The starting design was a 235-residue antibody Fv that had no well-defined placement on its target, the bacterial enamine deaminase RidA. All structures and outcomes described here were computed by structure prediction rather than measured, and real binding may differ.

Target sequence: MAATIERYCANGVYDPPGYSQAIRVNGAQTVLFLAGQVAYTQDGGTSHRGDFKGQAREVFRAIKALVEAQGGTLANVVKINTYLTDIRYRADLLPVREEFFGKKLPASTLVQVAALAQPDWLIEVEAIAVI

Starting design: VH: EVQLVQSGAEVKKPGASVKVSCKASGYNFTSGGYHWVRQAPGQGLEWIGGIFHSLGRPYYRRKFQGRVTMTADTSTSTVYMELSSLRSEDTAVYYCAREDLSLSPYVDGMDYWGQGTLVTVSS VL: DVQVTQSPSSLSASVGDRVTITCRSSQSLQESDVYTDFSWYLHKPGKAPQLLIYDISNRASGVPDRFSGSGSGTDFTLTISSLQPEDFATYYCLQEYGYLATFGQGTKVEIK

Here is the predicted structure of the unmutated complex.
């Protein structure tokens, strides 16, 4: 039996475009906790060095692959946390995020951090999915 | 219960503009995406465009680009479609329709429709 | 813009017949990183359109089992396995691609 996954918002809470303020999940069978994804090469280096959009696409492709390996889709992603090395990348991030999530958006946190675990990583995204 | 109630019929002259309203009720307004579809006499259905809170902008079929504006007012739970520079071939019944933006389970498509608004463009 | 060709434009059939309607799209659904979807609608005179099938093959709520959708790539089919008197209507396919949508031209189904 599939989970029900519904976005909602509340009176007195602004409901902005670009993400969901809250997601309610009922009847989850499987919860996937995805580690923060970064733009890895196959041998553990950095792909798309200096290319923010390239790195962002690699990150969301990895999230998609991890959810698909368990029989889900990106519609099963209910929460993302996004960590940027420079908040000015947000303008480049939003079209990439739209490309992957479309109209049905998870709950989201987006912040700038002082650094990621390797200096050439520009973006890291962790996610929770429910199947 | 989900309802979409549209504004009444309009008669316009060529070159004028028309603005059709669609008031949504029975669910959280921003959890819906809204499409506009028309049917001219003797013709099939024609998609005009859509406005989706989640995307923060409307999308218009190229044919209507530059003549159509879609807006939403969350305080009144109402979406609008304005079509300018009207021509006789714009005479049609105009429908608004909702897409549910819930993640799962969901019906992916236009599951609730307004009653339609006849717009007549005549000299 | 995506082109969607629907056939036939009309057909006549008897109660109990199997009816098949096809749509062909100029753009494949399967090998794109662009958002895509494919659905079917029913439209009767004087009423608003009604969703029948979404995501290629899923029946909308309240749609009888005699309606089924299938297809892949550019070719999509709506099948009515045993036509009933209430099924006379015009049927439309819809392809969504890149958040823009295109209806087929429609198929009028008439009961003999």
């Amino acid at each position: 039996m599939a989970a029900t996954i519904e976005r909602y918002c509340a009176n007195g809470v602004y409901d902005p475009p670009g993400y969901s303020q809250a997601i309610r999940v009922n009847g989850a069978q499987t919860v996937l906790f995805l580690a923060g994804q970064v733009a890895y090469t196959q041998d553990g280096g950095t792909s798309h060095r200096g290319d923010f959009k390239g790195q962002a696409r690699e990150v969301f492709r990895a999230i998609k692959a991890l959810v698909e390996a368990q029989g889900g889709t990106l519609a099963n992603v209910v929460k993302i946390n996004t960590y940027l090395t420079d908040i000015r990348y947000r303008a480049d991030l939003l079209p990439v995020r739209e490309e992957f999530f479309g109209k049905k958006l998870p709950a989201s946190t987006l912040v700038q951090v002082a650094a990621l675990a390797q200096p050439d990583w520009l973006i890291e995204v962790e996610a929770i999915a429910v199947i | 219960e989900v309802q979409l109630v549209q504004s009444g019929a309009e008669v316009k002259k060529p070159g004028a503009s028309v603005k059709v309203s669609c008031k949504a009720s029975g669910y959280n307004f921003t959890s819906g995406g809204y499409h506009w579809v028309r049917q001219a006499p003797g013709q099939g259905l024609e998609w005009i465009g859509g406005i989706f809170h989640s995307l923060g902008r409307p999308y218009y079929r190229r044919k209507f680009q530059g003549r159509v504006t879609m807006t939403a007012d969350t305080s009144t739970s109402t979406v609008y479609m304005e079509l300018s520079s009207l021509r006789s071939e714009d005479t049609a019944v105009y429908y608004c329709a909702r897409e549910d933006l819930s993640l799962s389970p969901y019906v992916d498509g236009m599951d609730y429709w307004g009653q339609g608004t006849l717009v007549t463009v005549s000299s | 813009d995506v082109q969607v060709t629907q056939s036939p434009s009309s057909l006549s059939a008897s109660v109990g017949d199997r009816v098949t309607i096809t749509c062909r799209s100029s753009q494949s659904l399967q090998e794109s990183d662009v958002y895509t979807d494919f659905s079917w609608y029913l439209h009767k005179p004087g009423k608003a359109p009604q969703l029948l099938i979404y995501d290629i093959s899923n029946r909308a709520s309240g749609v009888p089992d005699r309606f089924s959708g299938s297809g892949s790539g550019t070719d999509f089919t709506l099948t009515i396995s045993s036509l009933q008197p209430e099924d006379f209507a015009t049927y439309y396919c819809l392809q969504e691609y890149g958040y823009l949508a295109t209806f087929g031209q429609g198929t009028k189904v008439e009961i003999k």

Binder residues are marked VH or VL and numbered sequentially along each chain, not by an antibody scheme. Each variant was compared with the template, meaning the best design up to that point.

The first variant carried VH L55W in CDR-H2, where the unsettled starting pose left the leucine without assignable contacts. With L55W in place, predicted binding was weaker than for the template. The variant had no reliable pose either, so contacts could not explain the cost of the larger side chain.

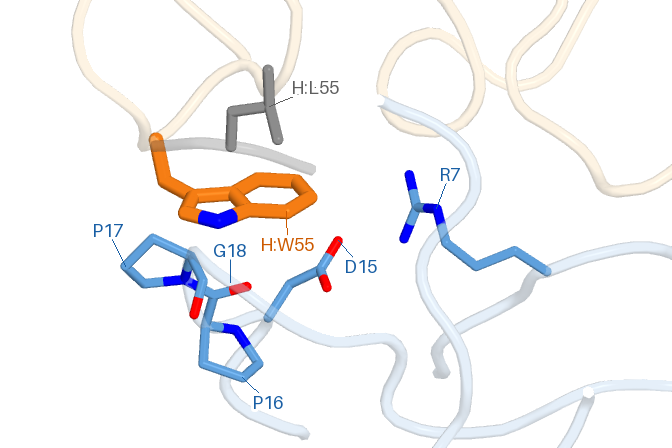
VH L55W near target Arg7 and Asp15 to Gly18, with the old binder laid onto the new pose, the old side chain gray, the new one orange and target residues blue. Here and below, any dashes link polar atoms that lie close in one sampled model; a bond that most other predictions lack is treated as absent in the text.

VH E99D shortened an acidic side chain in CDR-H3, whose partners were likewise undefined. This binder was expected to bind less avidly than the template. Its placement stayed uncertain, offering no structural explanation, and the starting design was kept.

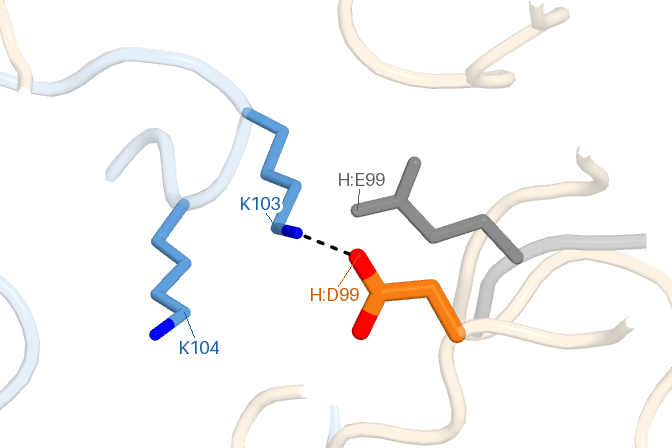
VH E99D with target Lys103 and Lys104.

VH L103K exchanged a CDR-H3 leucine, also without assignable contacts, for lysine. The variant was predicted to bind tighter and became the template. It took up a defined pose, in which VH Lys103 lay against target Glu6 and made a backbone hydrogen bond to target Lys104. A flexible, positively charged side chain probably suited the acidic Glu6 better than a hydrophobic one did.

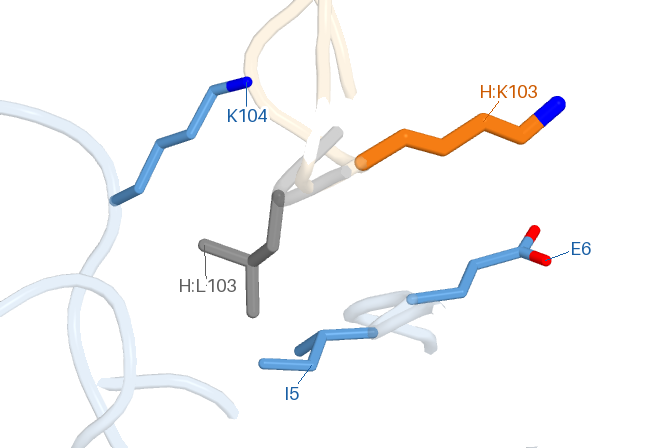
VH L103K with target Ile5, Glu6 and Lys104, the old binder laid onto the new pose.

VH F52M replaced a CDR-H2 phenylalanine that rested against target Lys103. Under this edit, modelled affinity moved sharply downward, and the binder could no longer be placed reliably. A flat ring can support the hydrocarbon stretch of a lysine, and flexible methionine may have been a poor substitute for that surface.

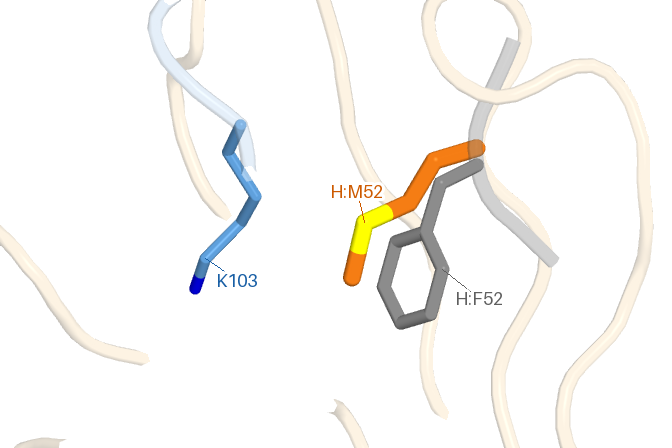
VH F52M with target Lys103.

VH K103F put an aromatic ring in place of the lysine that touched target Glu6 and made a backbone hydrogen bond to target Lys104. When it went into the binder, predicted affinity fell. No dependable pose remained, and a likely reason was that a bulky, uncharged ring made an unsuitable neighbor for the glutamate.

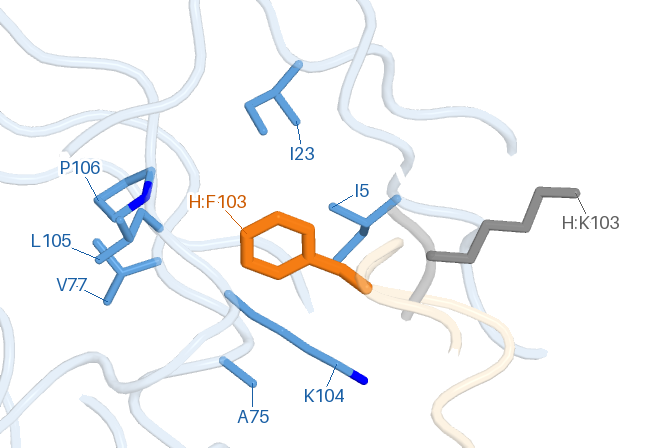
VH K103F with target Ile5, Ile23, Ala75, Val77 and Lys104 to Pro106.

VH E99Q removed the charge from a glutamate that, in the template, lay against target Lys103 and formed a salt bridge with it. For computed binding, the edit was detrimental, and the pose became uncertain. Because glutamine is nearly the same size as glutamate, the result suggested that the negative charge mattered.

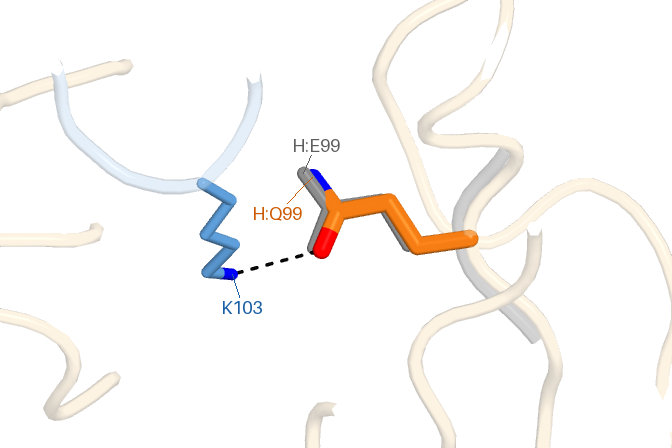
VH E99Q with target Lys103.

VH S102L changed a CDR-H3 serine whose backbone was hydrogen-bonded to the backbone of target Arg7, in a strand. With leucine there, modelled binding was weaker than for the template, and no clear placement emerged. Leucine can make the same backbone bond in principle, so its bulk may have hindered the loop's close approach to the strand.

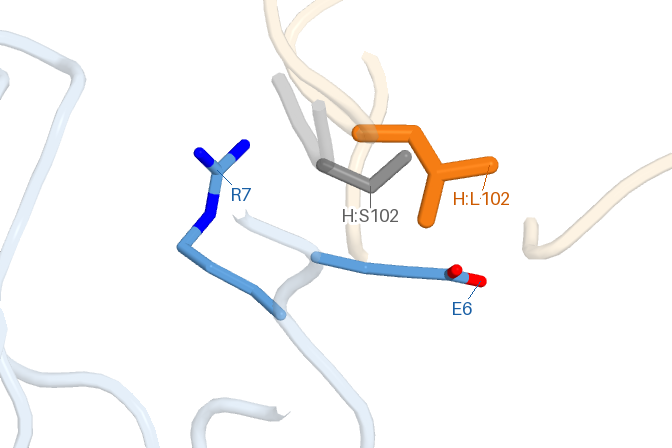
VH S102L with target Glu6 and Arg7.

VH E99T put a short, branched, neutral residue in place of the glutamate bridging to target Lys103. The binder was expected to bind far less avidly than the template, and its contacts could not be trusted. Aspartate had given up reach at this position and glutamine had given up charge, while threonine probably suffered from lacking both.

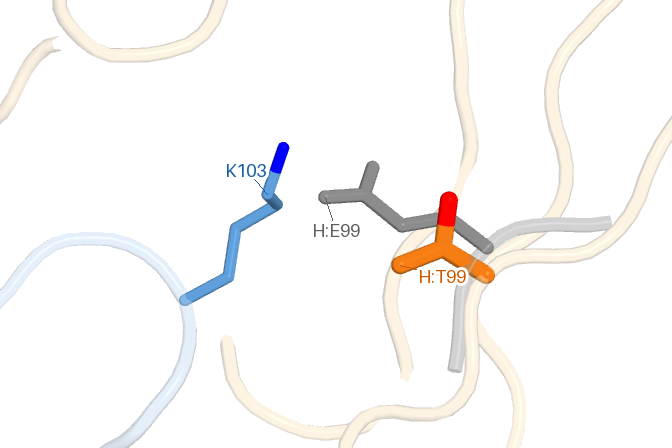
VH E99T with target Lys103.

VH L55Y replaced the leucine that sat against target Glu98 and Lys103 in the template. This variant was predicted to bind much more weakly, and it lacked a settled pose. Together with the earlier tryptophan variant, it suggested that the site had room for an aliphatic side chain but not for a large aromatic one.

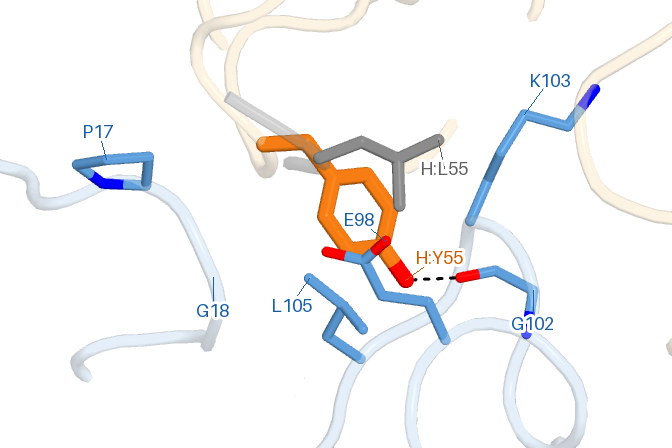
VH L55Y with target Pro17, Gly18, Glu98, Gly102, Lys103 and Leu105.

VH S54G altered a CDR-H2 serine that linked two target loops, pairing backbone to backbone with Gly18 and hydrogen-bonding to the backbone of Lys103. Under S54G, computed affinity dropped steeply, and the binder's position became unclear. Glycine removed the hydroxyl and probably loosened the loop, either of which could have undone that link.

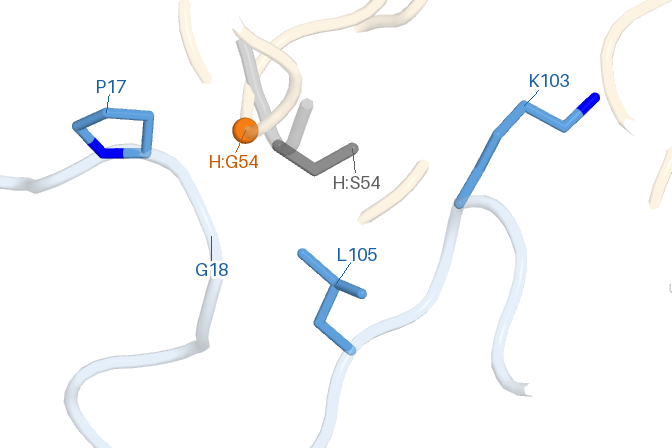
VH S54G with target Pro17, Gly18, Lys103 and Leu105.

VH F52W enlarged the ring that lay against target Lys103. When tryptophan was put there, predicted affinity fell, though less than it had with methionine. The pose was again unreliable, so any reason was tentative: aromatic character may have helped, with phenylalanine's smaller ring the better fit.

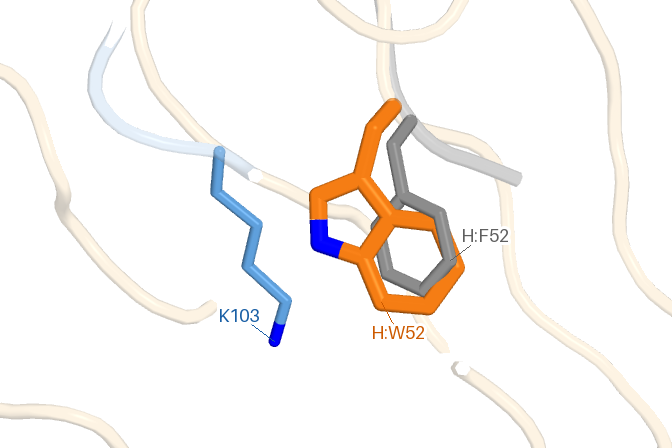
VH F52W with target Lys103.

VL Y99V changed a CDR-L3 tyrosine that contacted target Glu98, Gly102 and Lys103 and hydrogen-bonded to the backbones of the first two. For predicted binding, the edit was strongly beneficial, and it joined VH L103K in the template. The valine only grazed target Lys103, but contacts shifted elsewhere. VL Ser32 gained a backbone hydrogen bond to target Lys64, and VL Val34 settled against target Glu99. VH His53 traded its packing on target Asp15 and its bond to that backbone for a bond to the Asp15 side chain, while VH Thr30 lost its bond to Asp15. The valine's own contact did not explain the gain; removing the bulky tyrosine may have let CDR-L1 seat better against the target's helices.

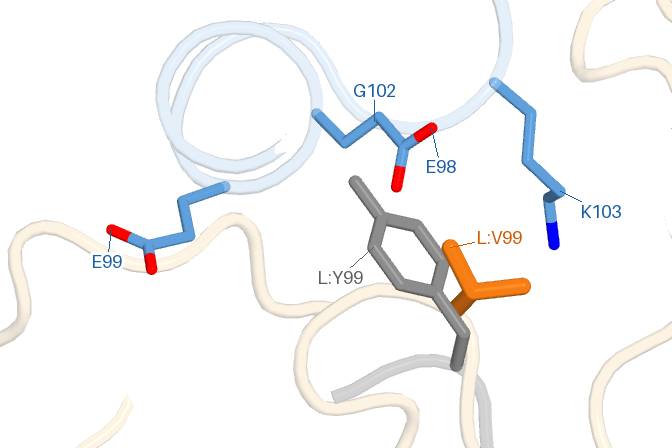
VL Y99V with target Glu98, Glu99, Gly102 and Lys103.

VH K103L restored the starting leucine where lysine touched target Glu6 and made a backbone hydrogen bond to target Lys104. With K103L in place, modelled binding was weaker than for the template. Leucine kept both contacts, and new hydrogen bonds even appeared, from VH His53 to the backbone of target Asp15 and from the backbone of VH Asp100 to target Lys104. Contacts alone therefore did not account for the loss. Lysine's advantage may have been a general attraction to the nearby glutamate, although no salt bridge was seen.

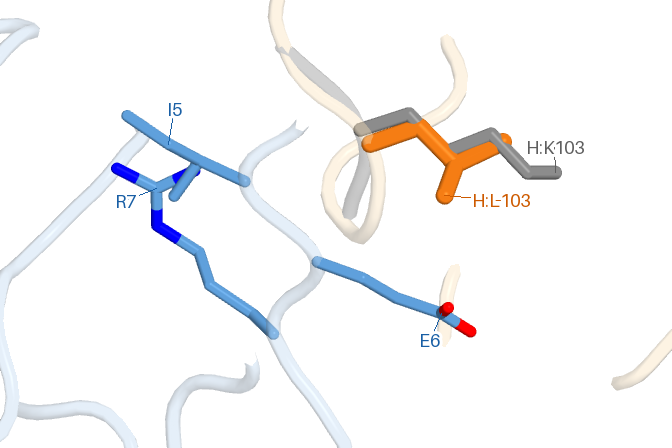
VH K103L with target Ile5, Glu6 and Arg7.

VH S31R lengthened a CDR-H1 residue that had no consistent contact with the target. The binder with S31R was expected to bind more avidly than the template, and the edit was carried forward. The arginine formed a salt bridge with target Asp15. Its length and charge probably let it engage an acidic loop residue that serine could not readily reach.

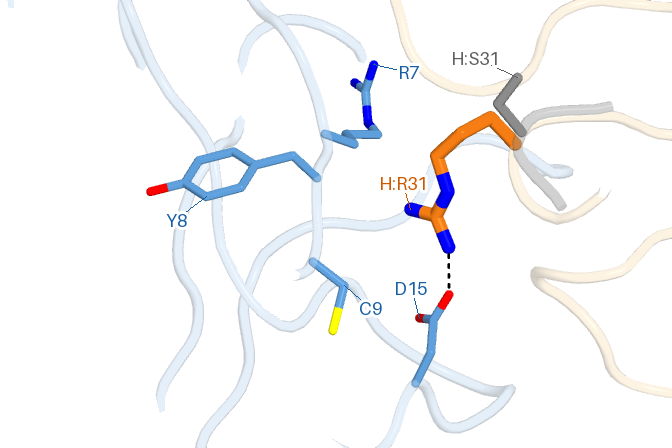
VH S31R with target Arg7, Tyr8, Cys9 and Asp15.

VL V34G removed the CDR-L1 side chain that leaned on target Glu99, in a helix. Set against the template, the variant was predicted to bind far more weakly. Glycine hardly met that glutamate, and a regained hydrogen bond between VH Thr30 and target Asp15 did not compensate. Lost packing, perhaps with a more flexible loop, was the likely cause.

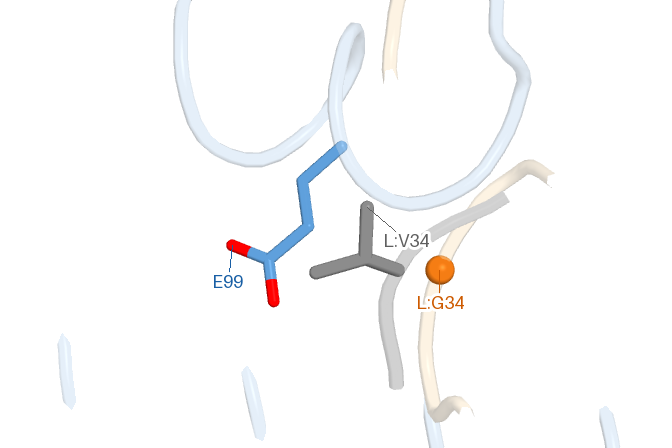
VL V34G with target Glu99.

VH R57K swapped one basic residue for another in CDR-H2, where arginine formed a salt bridge with target Glu98. Under this edit, computed affinity stayed about the same, and the template kept its arginine. Lysine made only a glancing contact with Glu98, which suggested that this salt bridge was dispensable, at least while a positive charge remained nearby.

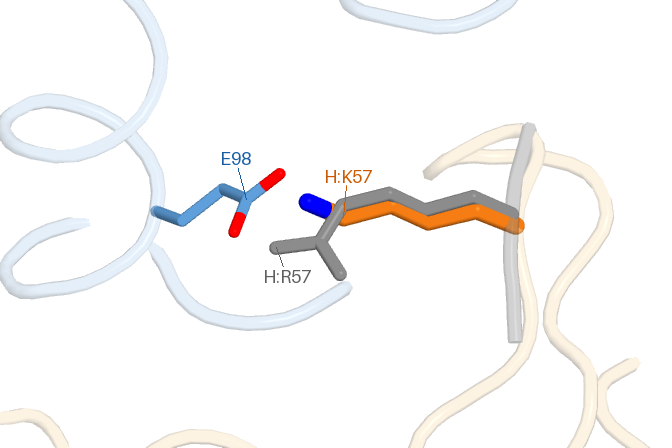
VH R57K with target Glu98.

The best design in the series combined VH S31R, VH L103K and VL Y99V. It ranked far above the starting design in predicted binding, although its modelled interface was only moderately certain.

Final design: VH: EVQLVQSGAEVKKPGASVKVSCKASGYNFTRGGYHWVRQAPGQGLEWIGGIFHSLGRPYYRRKFQGRVTMTADTSTSTVYMELSSLRSEDTAVYYCAREDLSKSPYVDGMDYWGQGTLVTVSS VL: DVQVTQSPSSLSASVGDRVTITCRSSQSLQESDVYTDFSWYLHKPGKAPQLLIYDISNRASGVPDRFSGSGSGTDFTLTISSLQPEDFATYYCLQEYGVLATFGQGTKVEIK

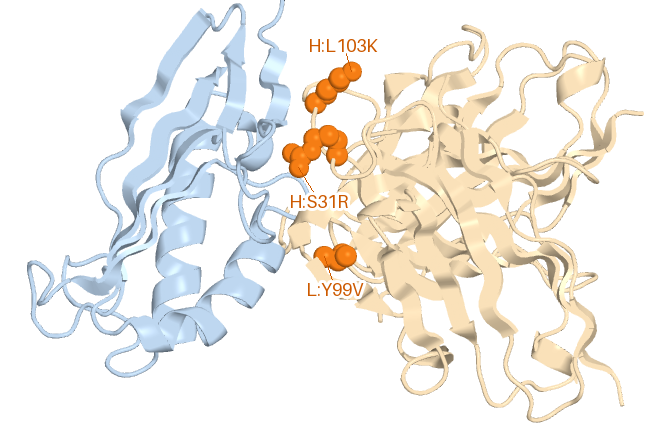
The whole final complex, with the target pale blue, the binder pale orange and the side chains changed by VH S31R, VH L103K and VL Y99V as orange spheres.

Overall, the predictions favored a binder that surrounded target Lys103. VH Glu99 and VL Glu96 paired with its charge, VH Phe52, Leu55 and Leu101 lay against it, and VH Ser54 held its backbone. Where alternatives were tried, the preference was for a full-length acid at VH 99, phenylalanine at VH 52, a small hydroxyl side chain at VH 54 and an aliphatic one at VH 55. Along the target strand from Ile5 to Arg7, VH Ser102 and Ser104 supplied backbone pairing, and the predictions preferred a small residue at VH 102 and lysine at VH 103, beside target Glu6.

Around that center, the predictions favored arginine at VH 31 to join VH His53 at target Asp15, valine over tyrosine at VL 99, and a side chain at VL 34 able to rest on target Glu99. VH 57 accepted either arginine or lysine. Other contacts were present but never tested by an edit, including salt bridges from VH Asp108 to target Lys104 and from VL Asp33 to target Arg61, and hydrogen bonds from VH Tyr59 to target Glu98 and from VL Tyr35 to target Glu99.

The changes to avoid, by these predictions, were shortening or neutralizing VH Glu99, methionine or tryptophan at VH 52, large aromatics at VH 55, hydrophobic replacements at VH 102 or VH 103, and glycine at VH 54 or VL 34.